# A nanobody against a DUF2442 domain

This site asks a binder to satisfy two kinds of chemistry at once. Aromatic and aliphatic side chains, which gain from being covered, lie among acidic groups that are costly to take out of water without a polar partner. The target is a DUF2442 domain-containing protein from Rhodospirillales, and the binder is a nanobody. All structures and binding changes here are computed from modelled interfaces, and none is measured.

Target sequence: MDQPRVAAVEALSDTLSVAVTWIDGTREVVDLSEPIRRFTMLRPLADPTLFAQVKVVAWGWAIGWGDAEDPDIDYPADRLWQRAQDQRRAAA

Starting nanobody: QLQLVESGGGLVQAGGSLRLSCTASGFNQAAGWFRQGPGKEREFVASIGWSGGYTNYADSVKGRFTISRDNAKNTLYLQMNSLKSEDTAVYYCAAARYRFRFPSSSEGFYAYWGKGTRVTVSS

Predicted complex (target, then binder):
């Protein structure tokens, strides 16, 4: 995918993962537990109640938590895409 | 409506350095630099979140270019060192619609664009 863009996102809060549907229709699960531990600004997402509120922001160029037009926490689609590719490599 | 104005472009010898600047009134968005070389599509160079704490770089510029910002001066910078002929391009300043902390390398993330400043690297 040349410039990854999110069409839909669903929280899988028990594993701090998101089910991402890309704009080309493909769907995959991306584990966010490691970046949540690593980056201080993401750390509140360890609360599954907050994590569950994930939504598409920036017309699909990111996912976010909080206000869709000014989210408190954000994560860009290209970082999600890169994590998905890295997960596939690690599972092989 | 954000109006981005780039400056600092010019002619430089290979191995040299340039610093690009980009200013706008009320510049508090996540921001980045893109470039378009002769006969090429516009490509990502570097990006920075609104707080300045998170950056991204294209592989082709890592270790040579540094993005930074001074929010008190509403200014974004690109320090370009060890310039090569393939760095020749028009460089564009870009800003997201909102104050995202994690910047993106995707062109569509950015809602506002400057007119560009030309950088020519001669051998």
């Amino acid at each position: 995918m040349d410039q990854p863009r999110v069409a839909a996102v669903e929280a899988l809060s028990d594993t701090l993962s998101v089910a991402v549907t890309w704009i080309d229709g493909t769907r995959e699960v991306v584990d966010l537990s490691e970046p949540i531990r690593r980056f201080t600004m993401l750390r509140p997402l360890a609360d599954p109640t907050l994590f569950a509120q994930v939504k598409v922001v920036a017309w699909g160029w990111a996912i976010g938590w909080g206000d869709a037009e000014d989210p408190d926490i954000d994560y860009p689609a290209d970082r999600l895409w890169q994590r998905a590719q890295d997960q596939r490599r690690a599972a092989a | 409506q954000l109006q981005l104005v780039e400056s600092g472009g010019g002619l430089v010898q290979a191995g040299g350095s340039l610093r690009l600047s980009c200013t706008a009134s009320g510049f508090n968005q996540a921001a980045g630099w893109f470039r378009q070389g002769p006969g090429k599509e516009r490509e990502f160079v570097a990006s920075i979140g609104w707080s300045g704490g998170y950056t991204n770089y294209a592989d082709s510029v890592k270790g040579r270019f540094t993005i930074s910002r001074d929010n008190a001066k509403n200014t974004l910078y690109l320090q370009m060192n060890s310039l090569k002929s393939e760095d020749t391009a028009v460089y564009y300043c870009a800003a997201a619609r909102y104050r995202f902390r994690f910047p993106s390398s995707s062109e569509g993330f950015y809602a506002y664009w400057g007119k560009g400043t030309r950088v020519t690297v001669s051998s």

Numbering runs sequentially along each chain and follows no antibody scheme. The nanobody initially makes contact through its CDR3 loop, from Arg97 to Phe109, and through Tyr54 in CDR2. Each mutant carries swaps in the nanobody and is compared with the parent sequence, meaning the best design up to that point.

## CDR3 and the target's tryptophans

The first mutant takes Gly108 to Leu and is predicted to bind more weakly. The glycine backbone hydrogen-bonds to target Trp61, whereas the leucine version cannot be placed reliably on the target. The loop may lack room for a side chain here, but there are no new contacts to check that against. Gly108 stays.

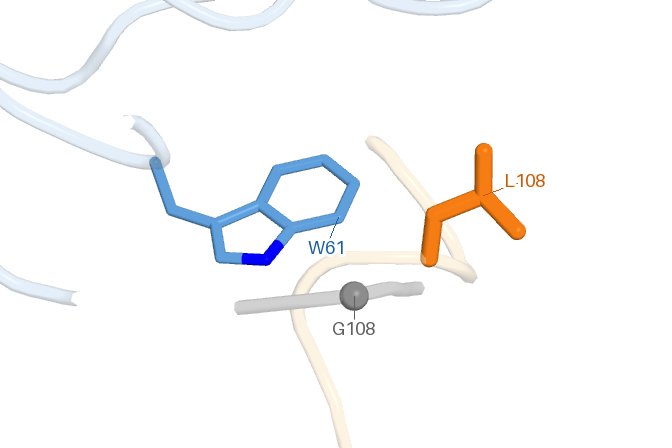
Gly108 to Leu beside target Trp61, with the old residue in gray, the new one in orange and the target in blue. Here and below, any dashes link polar atoms that lie close in one sampled model; the text counts only contacts that most of the models share.

Pro103 to Trp together with Ser104 to Asn ranks worse. In the parent sequence, Pro103 only grazes target Pro76 and Arg79, while Ser104 hydrogen-bonds to target Asp78. The mutant gives no trustworthy complex, so added bulk at 103 cannot be separated from altered polar geometry at 104. Neither swap is kept.

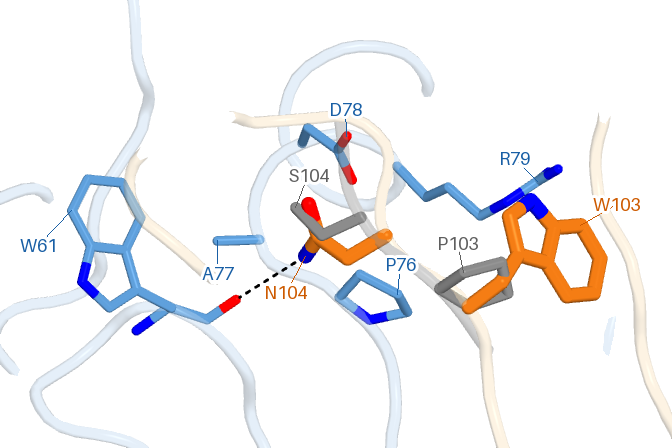
Pro103 to Trp and Ser104 to Asn, with target Trp61, Pro76, Ala77, Asp78 and Arg79.

With Arg97 to Leu, predicted binding is essentially unchanged. Either side chain rests against target Trp59, which suggests that the hydrocarbon part of arginine matters more here than its charge. The parent sequence retains Arg97.

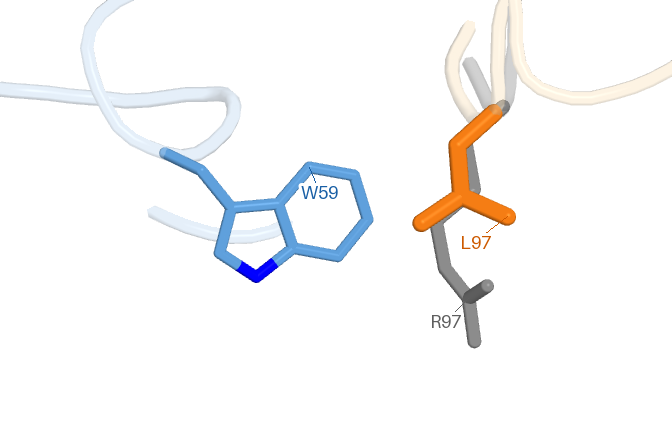
Arg97 to Leu next to target Trp59.

A mutant combining Tyr54 to Leu and Gly108 to Val is expected to be a weaker binder and is set aside. Tyr54 normally lies against target Phe39 and Met41, and Gly108 bonds to target Trp61. With no dependable pose for the mutant, the cause could be the missing ring, the branched side chain at 108, or both.

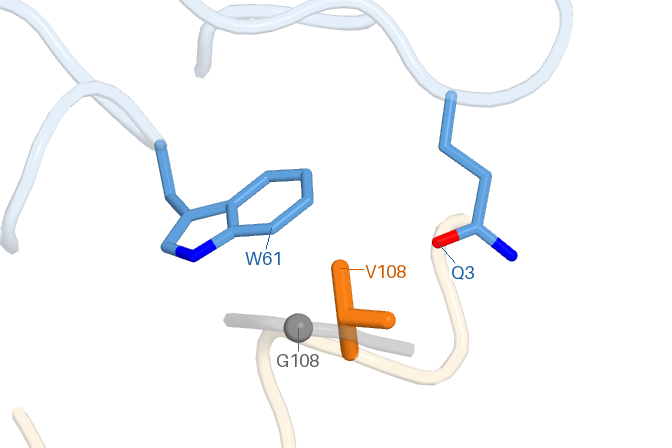
Gly108 to Val, with target Gln3 and Trp61.

Pro103 to Gly is predicted to bind far more tightly and becomes the parent sequence. The contacts hardly explain this: proline brushes target Pro76 and Arg79, and glycine just as lightly brushes Pro76 and Asp78. One possibility is that removing the proline ring frees the backbone, letting the neighboring Phe102 and Ser104 settle with less strain.

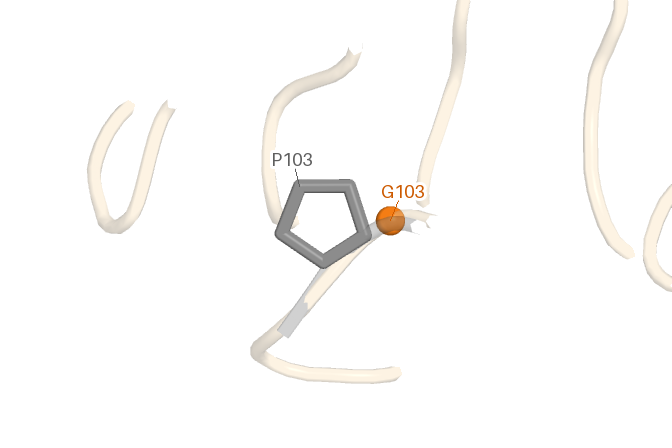
Pro103 to Gly, with no target residue near enough to be drawn.

## Along the target's Asp74 strand

Changing Phe100 to Asn is computed to be strongly unfavorable. The phenyl ring covers target Val57, Ala58, Pro71 and Asp74, while asparagine reaches only Asp74, to which it hydrogen-bonds. The nanobody's Phe102 also loses its backbone bond to Asp74. Its Tyr98 picks up contacts along target Glu69 to Pro71, but these apparently cannot replace the nonpolar burial, and Phe100 remains.

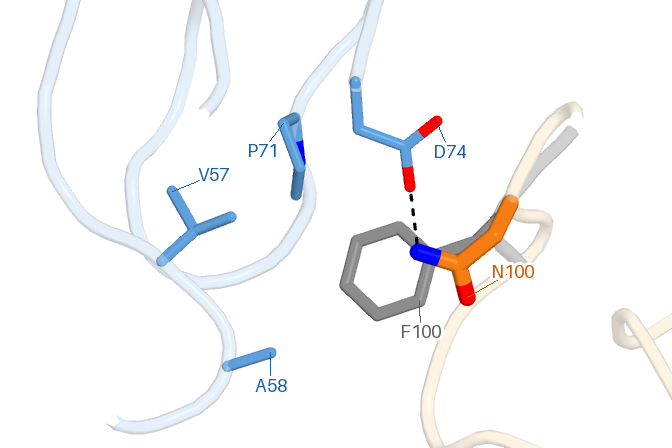
Phe100 to Asn among target Val57, Ala58, Pro71 and Asp74.

Tyr98 to Phe paired with Arg101 to Ser is predicted to improve binding, and both swaps carry forward. Phe98 keeps the contact with target Glu69 and adds one with Trp59. Ser101 gives up arginine's packing against target Asp74 but preserves the backbone hydrogen bond to it and still touches Met41. Farther along, the Gly108 backbone gains a bond to target Gln3. Either the new aromatic packing or the smaller residue at 101 could account for the gain.

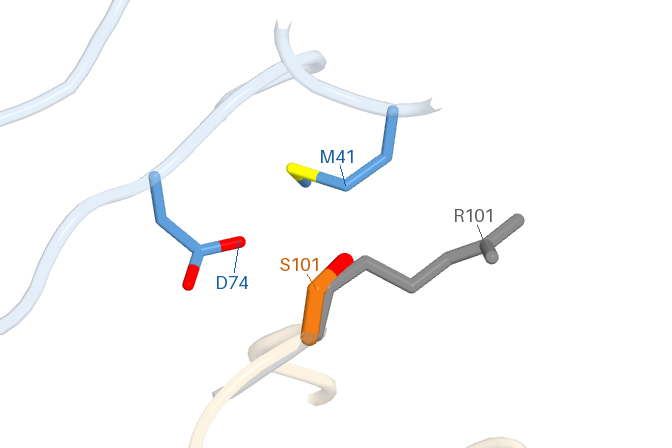
Arg101 to Ser, with target Met41 and Asp74.

## Around target Asp78 and Gln3

Asn56 to Glu with Ser105 to Tyr ranks worse, so the parent sequence stands. Glu56 lies against target Arg79, which asparagine scarcely reaches. Tyr105 retains the backbone bond to target Asp78 but replaces serine's side-chain hydrogen bond with simple packing. Elsewhere, Tyr54 gains a bond to the backbone of target Met41, and Phe98 meets target Ala58. Depriving the carboxylate of a partner may outweigh these additions, though the two swaps are not separated.

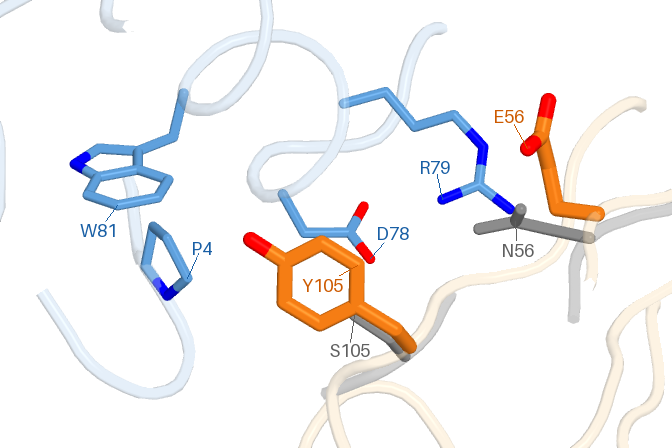
Asn56 to Glu and Ser105 to Tyr, with target Pro4, Asp78, Arg79 and Trp81.

The Glu107 to Ser mutant is expected to be a stronger binder and takes over as the parent sequence. Glutamate holds target Gln3 through its backbone alone, and serine adds a side-chain hydrogen bond to the same residue. Tyr54 also gains a bond to the backbone of target Met41. The short hydroxyl seems well placed for Gln3, and shedding a negative charge near an acidic surface may help too.

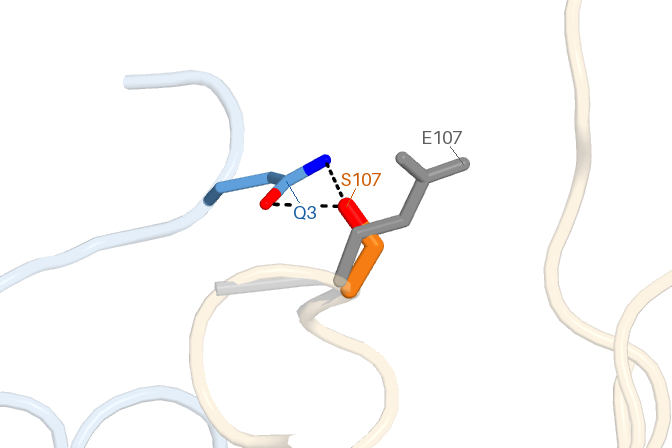
Glu107 to Ser beside target Gln3.

Ser106 to Asp is predicted to impair binding severely and is dropped. Both residues sit against target Gln3 and Trp61, but aspartate brings a negative charge close to target Asp78. The backbone bonds from Ser107 and Gly108 to Gln3 disappear as well, as though repulsion were displacing this stretch of the loop.

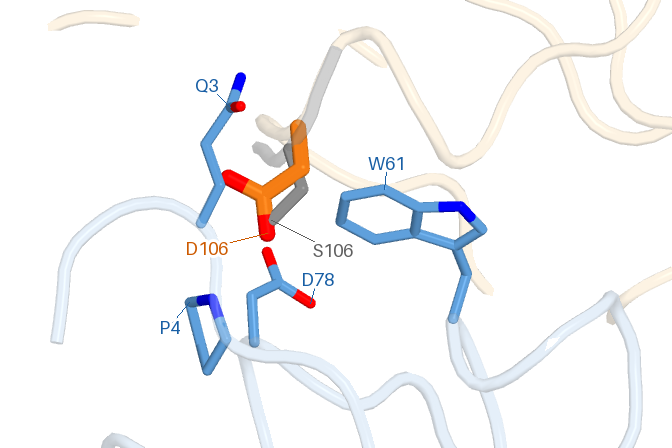
Ser106 to Asp, with target Gln3, Pro4, Trp61 and Asp78.

## The nanobody's aromatic contacts and the adjoining loop

Swapping Phe100 to His gives a mutant predicted to bind more weakly, and it is not kept. Histidine makes a backbone-to-backbone bond with target Asp74 but abandons the packing on Val57, Ala58, Pro71 and Asp74. Phe98 shifts from target Glu69 toward Val57, Asp70 and Pro71, while Tyr54 and Ser101 lose their hydrogen bonds to the target. A smaller, more polar ring appears to be a poor match for this patch.

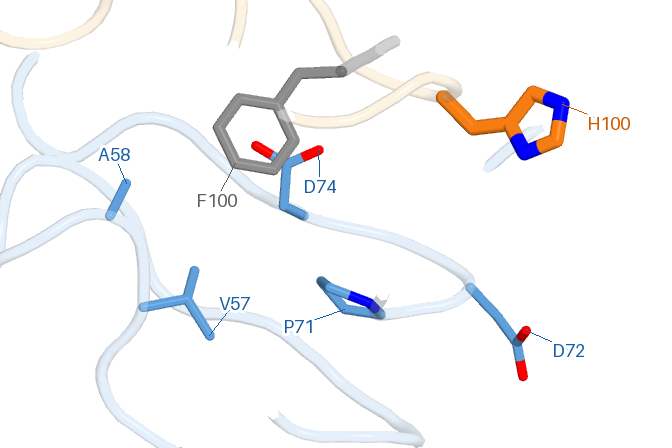
Phe100 to His, with target Val57, Ala58, Pro71, Asp72 and Asp74.

Tyr54 to Trp ranks far worse. The indole still lies on target Phe39 and Met41, but tyrosine's hydrogen bond to the Met41 backbone is gone. New contacts from Ser101 to target Asp74 and from Phe102 to Met41 do not compensate. The missing hydroxyl and the wider ring may both contribute, although the contacts only partly explain so large a drop. Tyrosine stays.

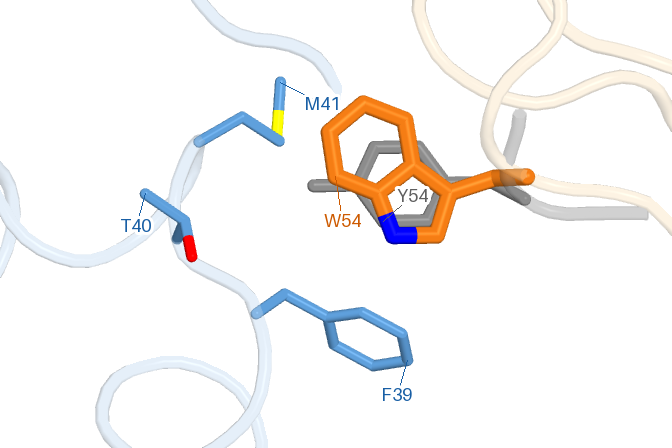
Tyr54 to Trp near target Phe39, Thr40 and Met41.

Together, Phe100 to Arg and Ser105 to Gln are computed to be unfavorable, and neither is adopted. Arg100 leaves the patch around target Val57 for Met41 and bonds to Asp74 backbone to backbone, forming no salt bridge. Gln105 holds target Asp78 only through its backbone. Phe98 again drifts toward the vacated patch, and Tyr54 loses its hold on Met41. Each swap removes an interaction, so either could be responsible.

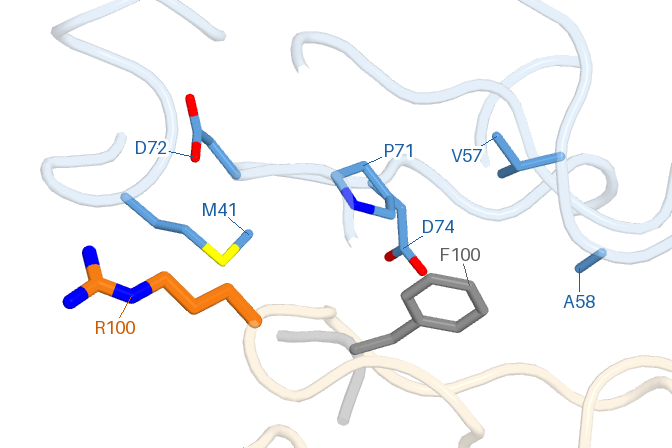
Phe100 to Arg, with target Met41, Val57, Ala58, Pro71, Asp72 and Asp74.

Ser101 to Lys yields what is expected to be a weaker binder, leaving serine in place. The backbone bond to target Asp74 survives, and both Lys101 and Phe102 gain contact with target Met41. Nothing in these contacts explains the decline, but a positive charge near the acidic strand evidently brings no automatic benefit.

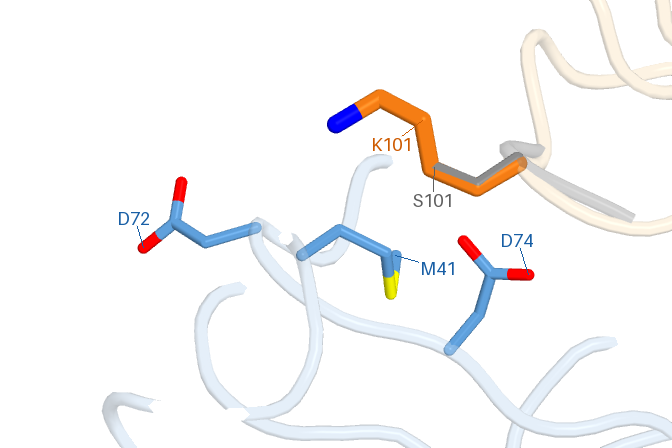
Ser101 to Lys, with target Met41, Asp72 and Asp74.

For Ser105 to Thr, the prediction is weaker binding. Threonine reproduces serine's backbone and side-chain bonds to target Asp78, yet Tyr54 loses its bond to the backbone of target Met41. The extra methyl group may nudge the way the nanobody sits, and Ser105 is retained.

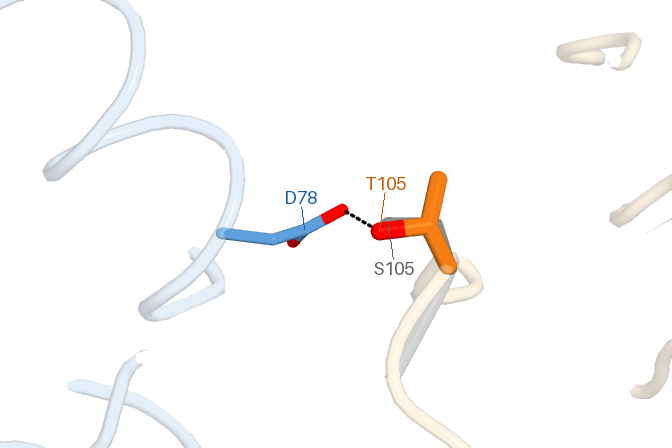
Ser105 to Thr beside target Asp78.

Phe102 to Tyr is predicted to bind far more weakly and is discarded. Phenylalanine nestles among target Phe39, Leu42, Tyr75, Pro76 and Arg79, with its backbone bonded to Asp74. Tyrosine keeps only Pro76 and Arg79 from that set and adds Met41. Although Ser101 gains a bond to Asp74, Tyr54 loses its bond to Met41, and the backbones of Ser107 and Gly108 release target Gln3. The pocket probably cannot accommodate the hydroxyl, and the displaced ring seems to disturb the wider interface.

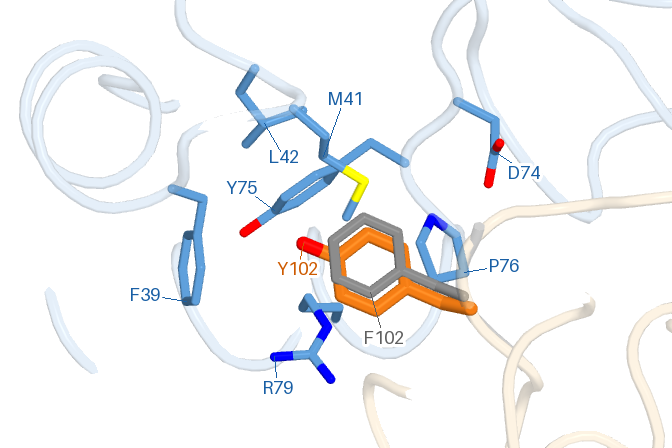
Phe102 to Tyr among target Phe39, Met41, Leu42, Asp74, Tyr75, Pro76 and Arg79.

Taking Gly108 to Ile is computed to be highly unfavorable, so glycine remains. Its backbone bonds to target Gln3 and Trp61 in the parent sequence, while the mutant has no credible docked arrangement. The same happens with leucine and with the valine-containing pair, suggesting that this position needs glycine's small size or its unusual backbone angles.

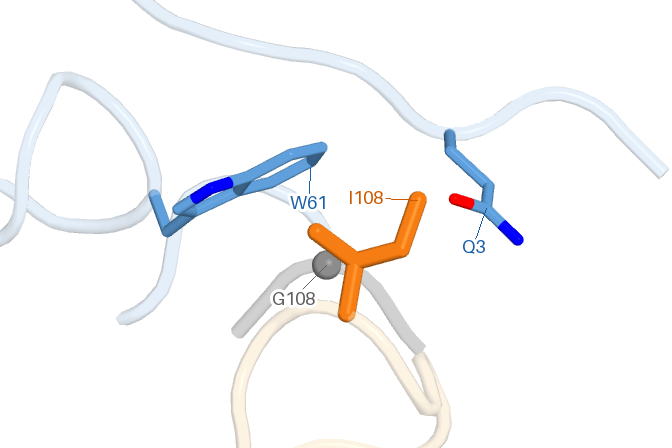
Gly108 to Ile, with target Gln3 and Trp61.

Phe100 to Ile ranks far worse and is not carried forward. Isoleucine forsakes target Val57, Ala58 and Pro71 for Met41 and a backbone-to-backbone bond with Asp74. Phe98 moves from target Glu69 to Val57 and Asp70, and Arg97 comes off target Trp59. Nanobody Trp50 now touches Met41, but Tyr54 loses its hydrogen bond there. Hydrophobicity alone seems insufficient at 100 without the reach and flat face of a phenyl ring.

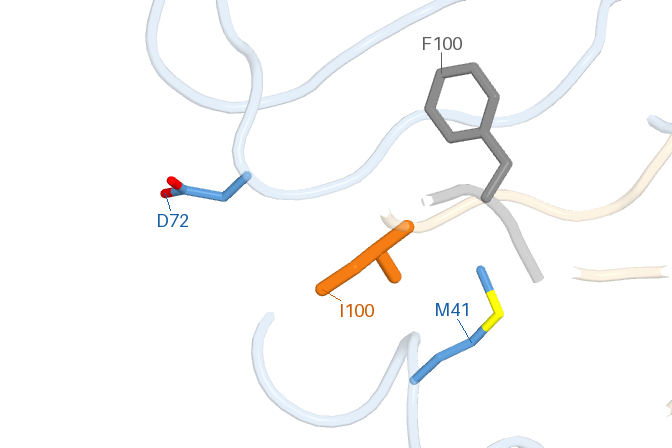
Phe100 to Ile, with the old binder laid onto the new pose beside target Met41 and Asp72.

## The whole interface

The best design combines Tyr98 to Phe, Arg101 to Ser, Pro103 to Gly and Glu107 to Ser. It is predicted to bind far more tightly than the starting nanobody, and its interface is modelled with confidence.

Final nanobody: QLQLVESGGGLVQAGGSLRLSCTASGFNQAAGWFRQGPGKEREFVASIGWSGGYTNYADSVKGRFTISRDNAKNTLYLQMNSLKSEDTAVYYCAAARFRFSFGSSSSGFYAYWGKGTRVTVSS

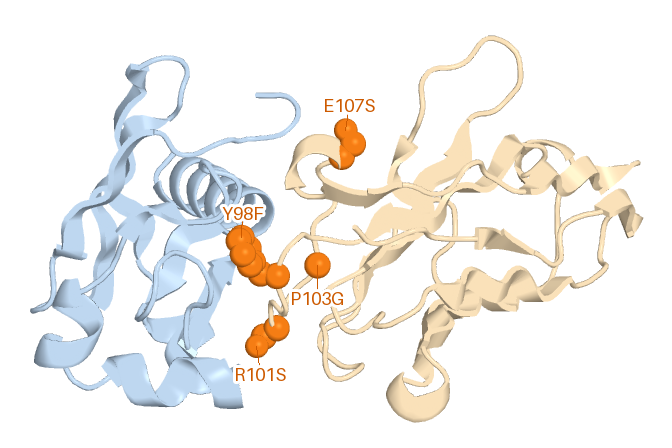
The final complex, with the target in pale blue, the nanobody in pale orange and the side chains that differ from the start as orange spheres.

The predictions favor a binder anchored by well-fitted aromatic rings: Phe100 on target Val57, Ala58 and Pro71, Phe102 in the pocket around target Leu42 and Tyr75, and Tyr54 on target Phe39 and Met41. Even close chemical relatives fare worse at these positions. Phe98 and Ser101 are favored as a pair, while position 97 accepts arginine or leucine against target Trp59.

Beyond the rings, the predictions favor small residues: glycine at 103 and 108, serines at 104 and 105 to hydrogen-bond with target Asp78, and serine at 107 for target Gln3. They argue against bulk at 108, a larger residue at 105, lysine at 101, and a negative charge at 106, next to the target's own Asp78.